User: The target is a DUF2249 domain-containing protein from Terasakiella: MTIKANNNYPCDGKIPEGWDLPELKDRVEIKDNCVFADLTGLSAPTPMVGTLKILEQLSTEQHFEGLYPHSPIQLFPHLNENGWSWEVLEKTPKGVTLKIFKESKTA

The starting nanobody, numbered sequentially, is: DVQLQASGGGSVQAGGSLRLSCVASQNLSDDWILGWYRQVPGSQRERVALIQEGYIGYAGSVEGRFTISRDNAKNSIYLQMNNLKPEDSAVYYCRAQEYKTYWGQGTQVTVSS

Predicted structure:
């Protein structure tokens, strides 16, 4: 399975062409430099695998926002080891939204 | 708003230990992302350690030497730094985040050869 970022993709809410994310059909939205995915209602390991695939494809200016049904604690070691940072953006009864981004990159 | 007060920095010889403390102005529940960062002049702040909901992560350069911990009764976050090296010299900042990010004012750590 191969995932590629295409820097010419529009940031208007479509899955970028070449991202092999069939398990996330109709769940991914891109606006400006934000890639958002609704990961609620999915069985393990799809939220984690989908998150990691998206993170591999982000451009240097993009960040990811994931809506998870619960805090995705099993994801944190992978984020930490690969230099990703994360922040809580929102917590509701539906789930928790995390922003995932690189701190080591120059803004 | 949350205010964070960092302390415990100082000068120490290589191989020594220091313990940093950071006191928050309010209770920080387990779902807050709490951490320690450090910055050398001219560089970006780098994450040293973080804790959230039982997960604890470290930068590779400090793993095995530094320990982050929290004491919820005291609204405090700690960083125990053992076997310090000159490259650990930096201003250390505590950070707390739920929806908004809050930073402590920093505390200087200087490790001499």
């Amino acid at each position: 399975m191969t995932i590629k970022a295409n820097n010419n993709y529009p940031c208007d809410g479509k899955i970028p062409e070449g991202w092999d994310l069939p398990e996330l059909k109709d769940r991914v939205e891109i606006k400006d430099n934000c890639v958002f995915a609704d990961l609620t209602g999915l069985s393990a390991p799809t939220p984690m695998v989908g998150t990691l695939k998206i993170l591999e494809q982000l451009s240097t200016e993009q960040h990811f926002e994931g809506l998870y049904p619960h805090s995705p604690i099993q994801l944190f070691p992978h984020l930490n080891e690969n230099g990703w940072s994360w922040e809580v953006l929102e917590k509701t009864p539906k789930g928790v939204t995390l922003k995932i981004f690189k701190e080591s990159k120059t803004a | 708003d949350v205010q964070l007060q960092a302390s415990g920095g100082g000068s120490v010889q290589a191989g020594g230990s220091l313990r940093l403390s950071c006191v928050a102005s309010q209770n920080l529940s387990d779902d807050w992302i709490l951490g320690w960062y450090r910055q050398v002049p001219g560089s970006q702040r780098e994450r040293v350690a973080l804790i959230q909901e039982g997960y604890i992560g470290y930068a590779g350069s400090v793993e095995g030497r530094f320990t982050i911990s929290r004491d919820n009764a005291k609204n405090s976050i700690y960083l125990q730094m053992n076997n310090l090296k000159p490259e650990d010299s930096a201003v250390y900042y505590c950070r707390a985040q739920e929806y908004k990010t809050y930073w402590g004012q920093g505390t200087q750590v200087t490790v001499s050869s």

Advisor: All structures and binding outcomes here are computed predictions, not measurements.

User: Is the nanobody's Y58→N variant an improvement over the start?

Advisor: No, it's a predicted step backward. Y58, in CDR2, hydrogen-bonds through its backbone to target N80, and with asparagine the binder has no reliable placement. A backbone bond doesn't explain that sensitivity. The start remains the template, the best design so far.

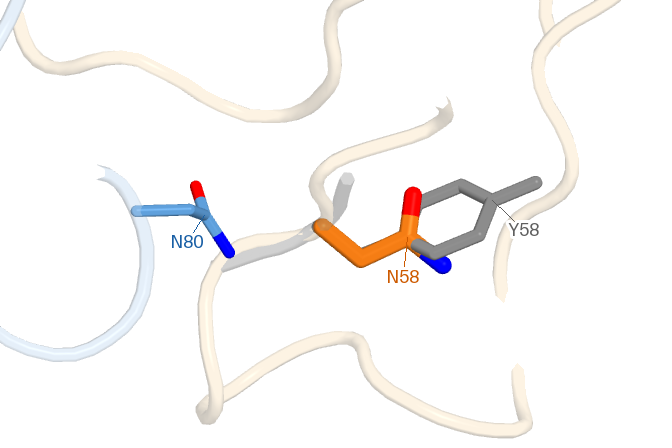
Y58→N is overlaid on the earlier pose near target N80, with the old side chain gray, the new one orange and the target blue. In every panel, a dashed line is a polar contact in that particular model; a bond that most other predictions lack is treated as absent in the text.

User: Does I33→A strengthen binding?

Advisor: No, predicted binding gets weaker. I33, in CDR1, rests against target W86 and E87, and the alanine design finds no dependable fit. A methyl group is probably too small to fill that space.

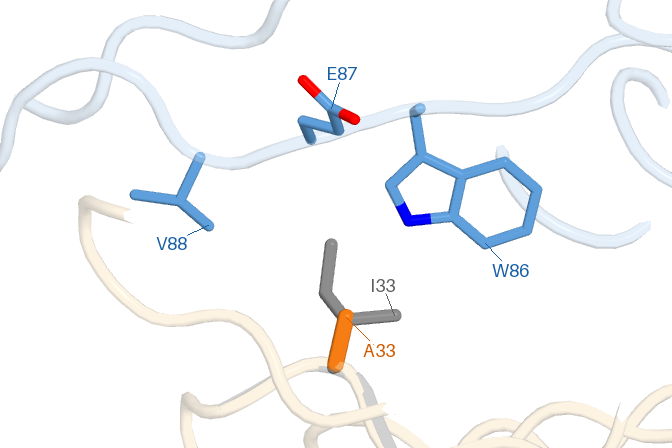
I33→A is overlaid on the earlier pose beside target W86, E87 and V88.

User: Do Q97→H and Y99→H make it bind better?

Advisor: No, it's expected to bind worse. In CDR3, Q97 lies against target E87 and hydrogen-bonds to the backbone of V88, while binder Y99 covers the target strand from V88 to K91. With both histidines the placement is uncertain, and neither can be blamed alone.

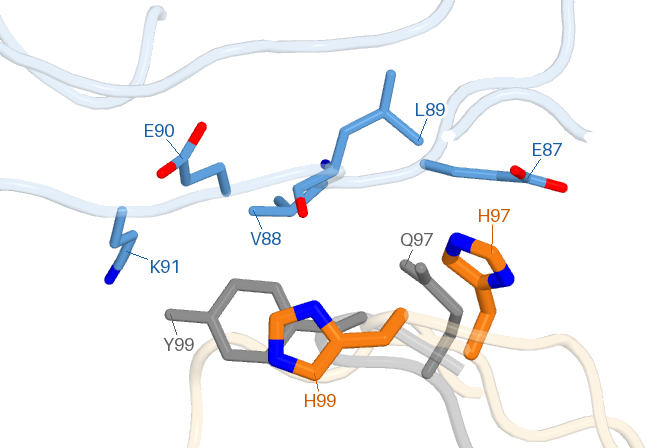
Q97→H and Y99→H appear with target E87 through K91.

User: Does Q52→H do anything to binding at all?

Advisor: Yes, it greatly strengthens predicted binding. Q52, in CDR2, touches target F76 and hydrogen-bonds to W86. Histidine keeps both contacts and also presses against W86, while binder E53 settles against target S71. A flat ring that can still hydrogen-bond seems to suit this aromatic patch. This becomes the template.

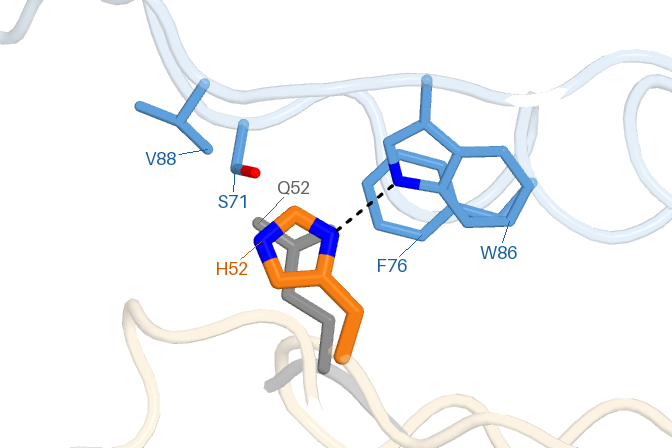
Q52→H appears among target S71, F76, W86 and V88.

User: Is Y55→W with Q97→E an improvement over the template?

Advisor: No, it's a large predicted step backward. Y55, in CDR2, nestles among target F76, P77, N80 and W86, hydrogen-bonding to N80. The new design has no trustworthy placement. Tryptophan may be too bulky, and glutamate would trade Q97's hydrogen-bond donor for a negative charge beside target E87.

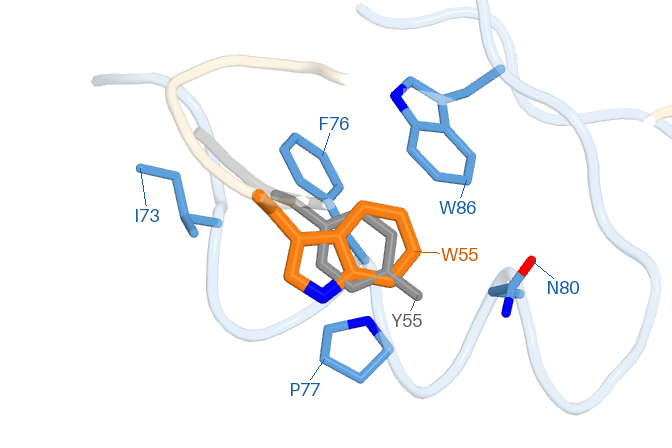
Y55→W appears with target I73, F76, P77, N80 and W86.

User: Do H52→I and Y58→S strengthen binding?

Advisor: No, modelled binding gets much weaker. I52 touches target S71 and F76 but loses W86, and S58 drops the backbone bond to target N80. The binder shifts, and its I33 also leaves target W86. New contacts with target K91 and E87 apparently can't compensate.

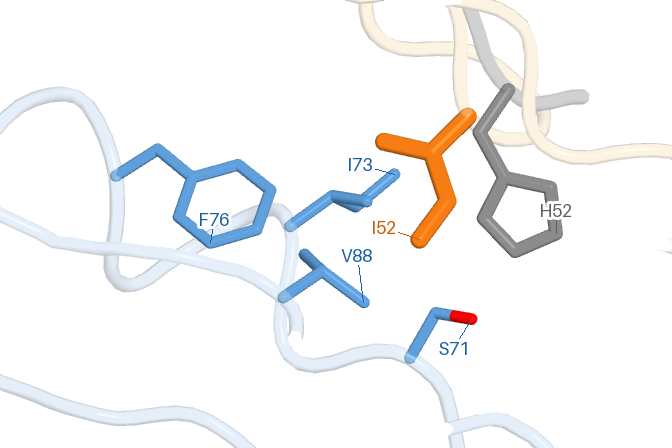
H52→I appears near target S71, I73, F76 and V88, with the old binder overlaid on the new pose.

User: Quick question: does Q97→L make it bind better?

Advisor: No, it's predicted to bind far worse. The binder no longer finds a convincing position. Leucine is close to glutamine in size, but its side chain can't hydrogen-bond to the backbone of target V88, which suggests that bond matters.

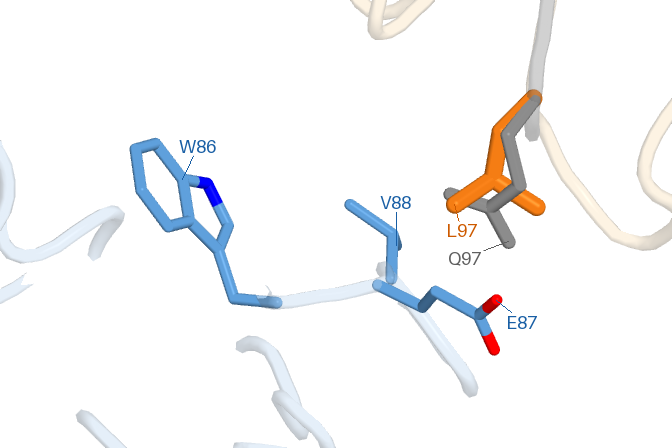
Q97→L is overlaid on the earlier pose beside target W86, E87 and V88.

User: Do Y55→H and E98→G do anything to binding?

Advisor: Yes, they sharply weaken it in the prediction, leaving the placement unresolved. Histidine may fill Y55's space by target F76 and P77 poorly. Binder E98 only grazes target V88, but glycine could loosen CDR3. Either swap might be responsible.

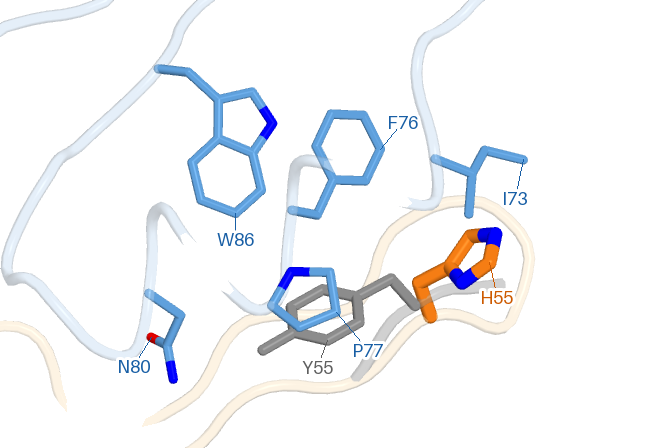
Y55→H is overlaid on the earlier pose among target F76, P77, N80 and W86.

User: Is E53→L with Y58→N an improvement?

Advisor: Yes, a predicted improvement. In CDR2, L53 gives up glutamate's hydrogen bond to target S71 but stays against I73 and F76, a nonpolar surface that plausibly prefers leucine. N58 keeps the backbone bond to target N80, and the binder's framework Y37 gains a hydrogen bond to target E103. Y58→N alone hurts the starting design, so leucine may drive the gain, though it is never tested separately. Both swaps enter the template.

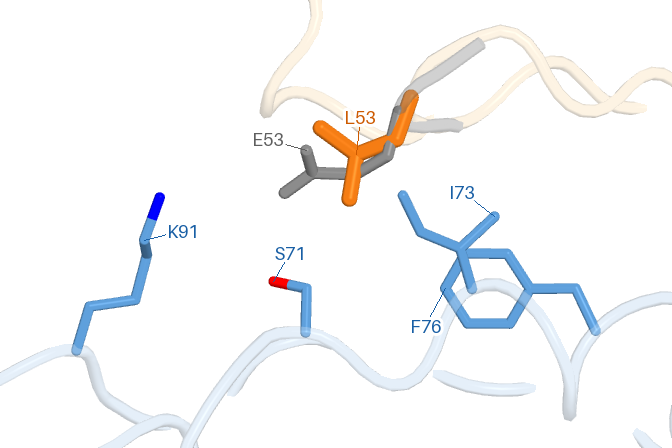
E53→L appears with target S71, I73, F76 and K91.

User: Do L50→F and Y55→I strengthen binding?

Advisor: No, computed binding gets much weaker. In CDR2, L50 touches only target W86, and phenylalanine adds F76 and N80. But I55 loses tyrosine's contacts with target N80 and W86, and binder Y99 loses its backbone pairing with target V88. A ring at 50 seems no substitute for one at 55.

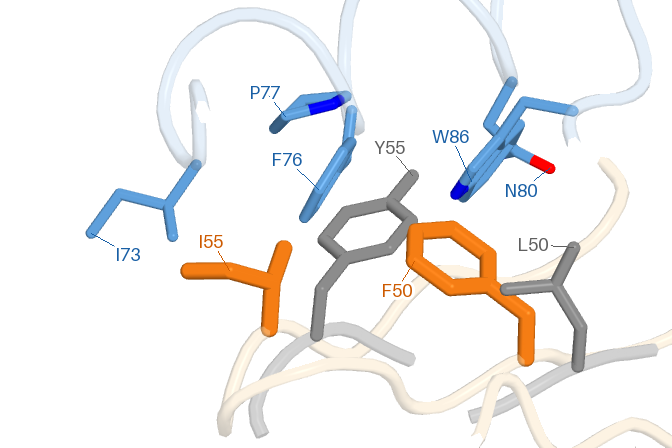
L50→F and Y55→I appear with target I73, F76, P77, N80 and W86.

User: Do E98→D and Y99→V make it bind better?

Advisor: Yes, predicted binding goes up. E98 has no steady partner, whereas the shorter aspartate forms a salt bridge with target K91. V99 touches less of the target strand than tyrosine but keeps L89 and the backbone pairing with V88. Binder R95 also gains packing against target E87. The salt bridge is a plausible cause, though the swaps aren't separated. Both join the template.

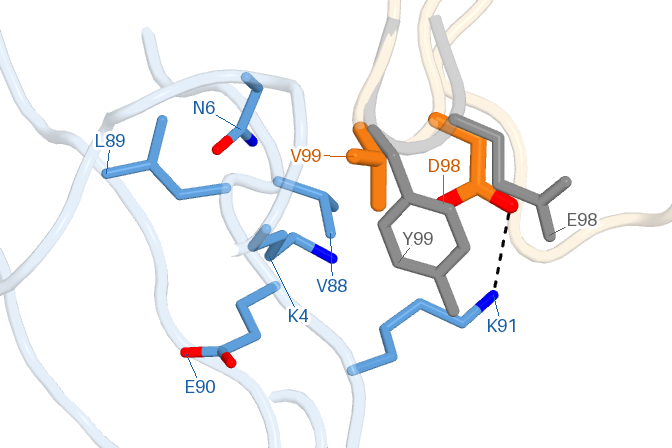
E98→D and Y99→V appear along target V88 through K91, with the old binder overlaid on the new pose.

User: Do Y55→F and N58→Y do anything at all?

Advisor: Not really, they're predicted to be neutral. F55 meets target F76, P77, N80 and W86 just as tyrosine does, suggesting the ring matters more than the hydroxyl. Y58 only brushes target N80, where N58 makes a backbone bond. The template stays.

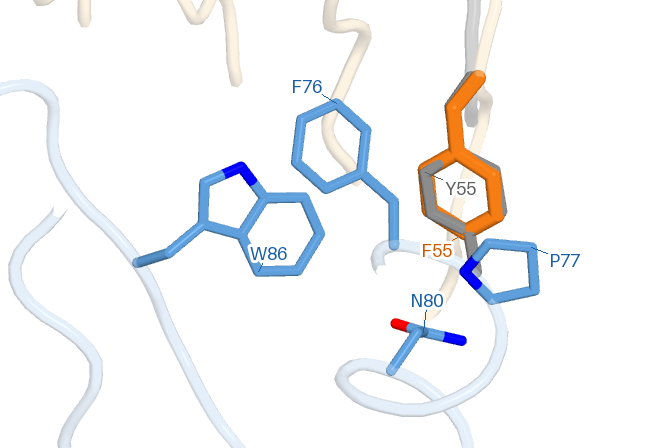
Y55→F appears among target F76, P77, N80 and W86.

User: Is L50→F with G57→L an improvement?

Advisor: No, it's a big step backward in the prediction. F50 still touches target W86. Nearby in CDR2, G57 skims target N80, while leucine leans on N80, S85 and W86. Yet binder N58 and Y37 lose their hydrogen bonds to target N80 and E103, so the added bulk may wedge the surfaces apart.

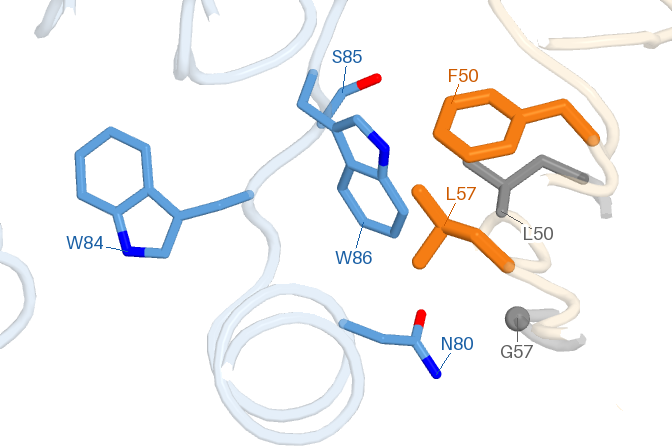
L50→F and G57→L appear with target N80, W84, S85 and W86.

User: Do L50→Y and Q97→Y strengthen binding?

Advisor: No, expected binding gets far weaker, and no clear arrangement emerges. Y50 may crowd target W86, and Y97 probably can't reproduce glutamine's bond to the backbone of target V88.

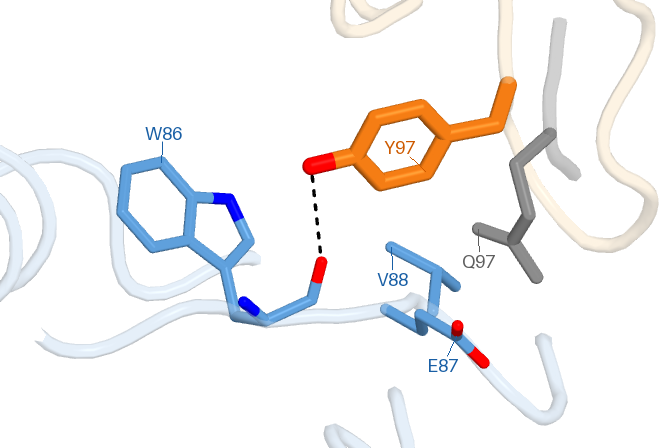
Q97→Y appears beside target W86, E87 and V88.

User: Does Q97→L make the current template bind better?

Advisor: No, it's again predicted to bind far worse, with no settled placement. The reworked CDR3 apparently still depends on glutamine's hydrogen bond to target V88.

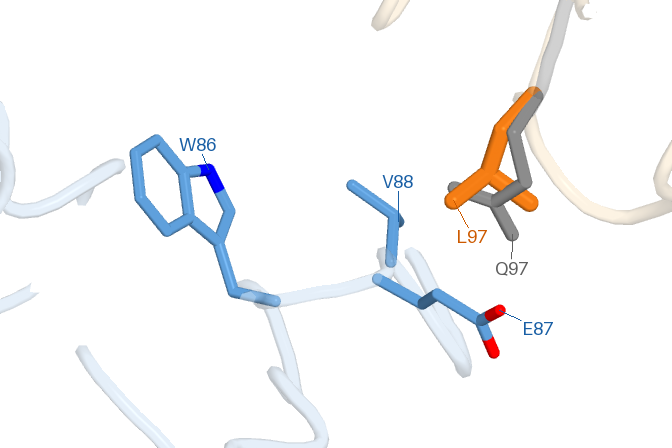
Q97→L is shown on the earlier pose with target W86, E87 and V88.

User: Do H52→W and V99→Y do anything to binding?

Advisor: Yes, they greatly weaken modelled binding. W52 touches more of the target, including S71, P72 and V96, but lacks histidine's hydrogen bond to W86. The binder shifts: its Y99 leaves target V88 for K91, T92 and P93, and its I33 loses target W86 and E87. Tyrosine fits at 99 in earlier templates, so tryptophan's bulk is the likelier cause.

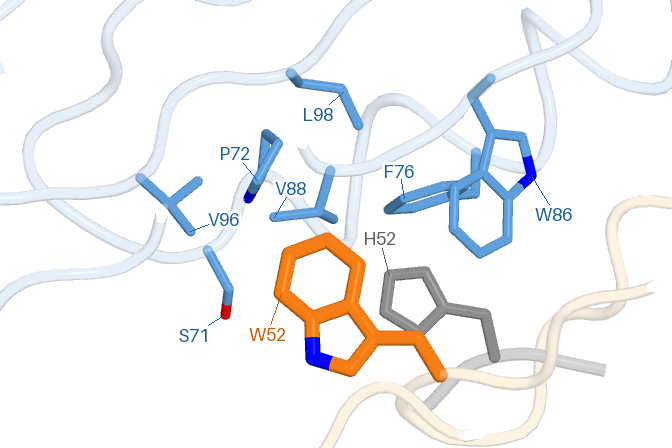
H52→W appears among target S71, P72, F76, W86, V88 and V96.

User: Is H52→I with V99→M an improvement?

Advisor: No, it's a large predicted step backward. I52 keeps target F76 but can't hydrogen-bond to W86, which binder Y55 also stops touching. M99 retains the backbone pairing with target V88 while trading L89 for E90 and K91. The looser hold on target W86 may explain the drop, though methionine could contribute.

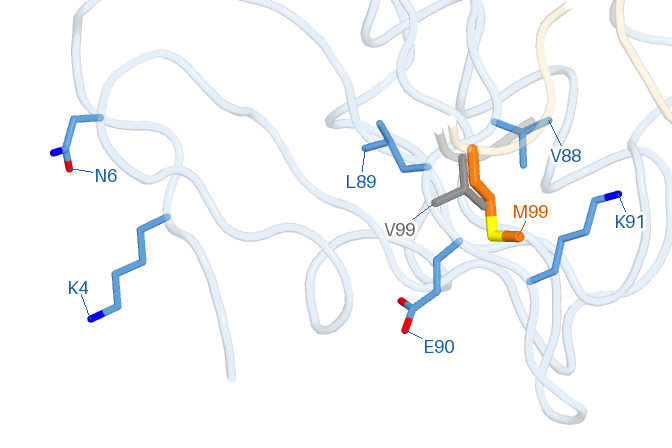
V99→M appears along target V88 through K91.

User: Which design is best overall?

Advisor: The one carrying Q52→H, E53→L, Y58→N, E98→D and Y99→V, predicted to bind far better than the start: DVQLQASGGGSVQAGGSLRLSCVASQNLSDDWILGWYRQVPGSQRERVALIHLGYIGNAGSVEGRFTISRDNAKNSIYLQMNNLKPEDSAVYYCRAQDVKTYWGQGTQVTVSS

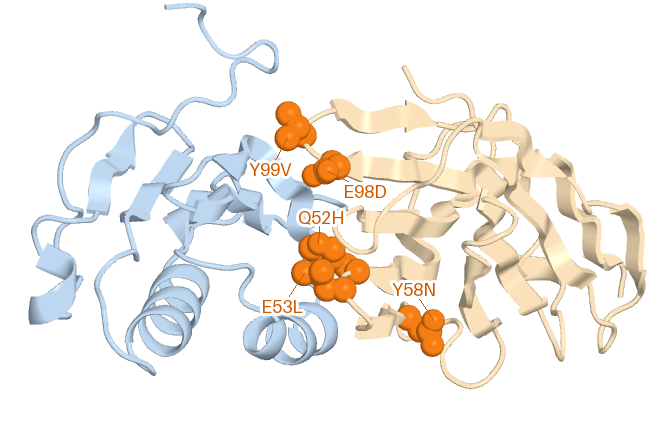
The whole complex shows the target pale blue and the binder pale orange, with changed side chains as orange spheres.

User: What does this target want from a binder?

Advisor: The predictions favor a snug fit around target F76 and W86, plus hydrogen bonds to the strand at V88. Single swaps support histidine at binder position 52, glutamine at 97 and isoleucine over alanine at 33. Paired swaps point less firmly to leucine at 53 against target I73, tyrosine or phenylalanine at 55, and aspartate at 98 facing target K91. Valine suffices at 99 with its backbone pairing intact, while asparagine at 58 depends on context.

They disfavor replacing Q97, losing the hydrogen bond at 52 and, judging from pairs, adding bulk at 50 or 57. Touching more of the target doesn't improve predicted binding in the designs where bulkier residues arrive and key hydrogen bonds go.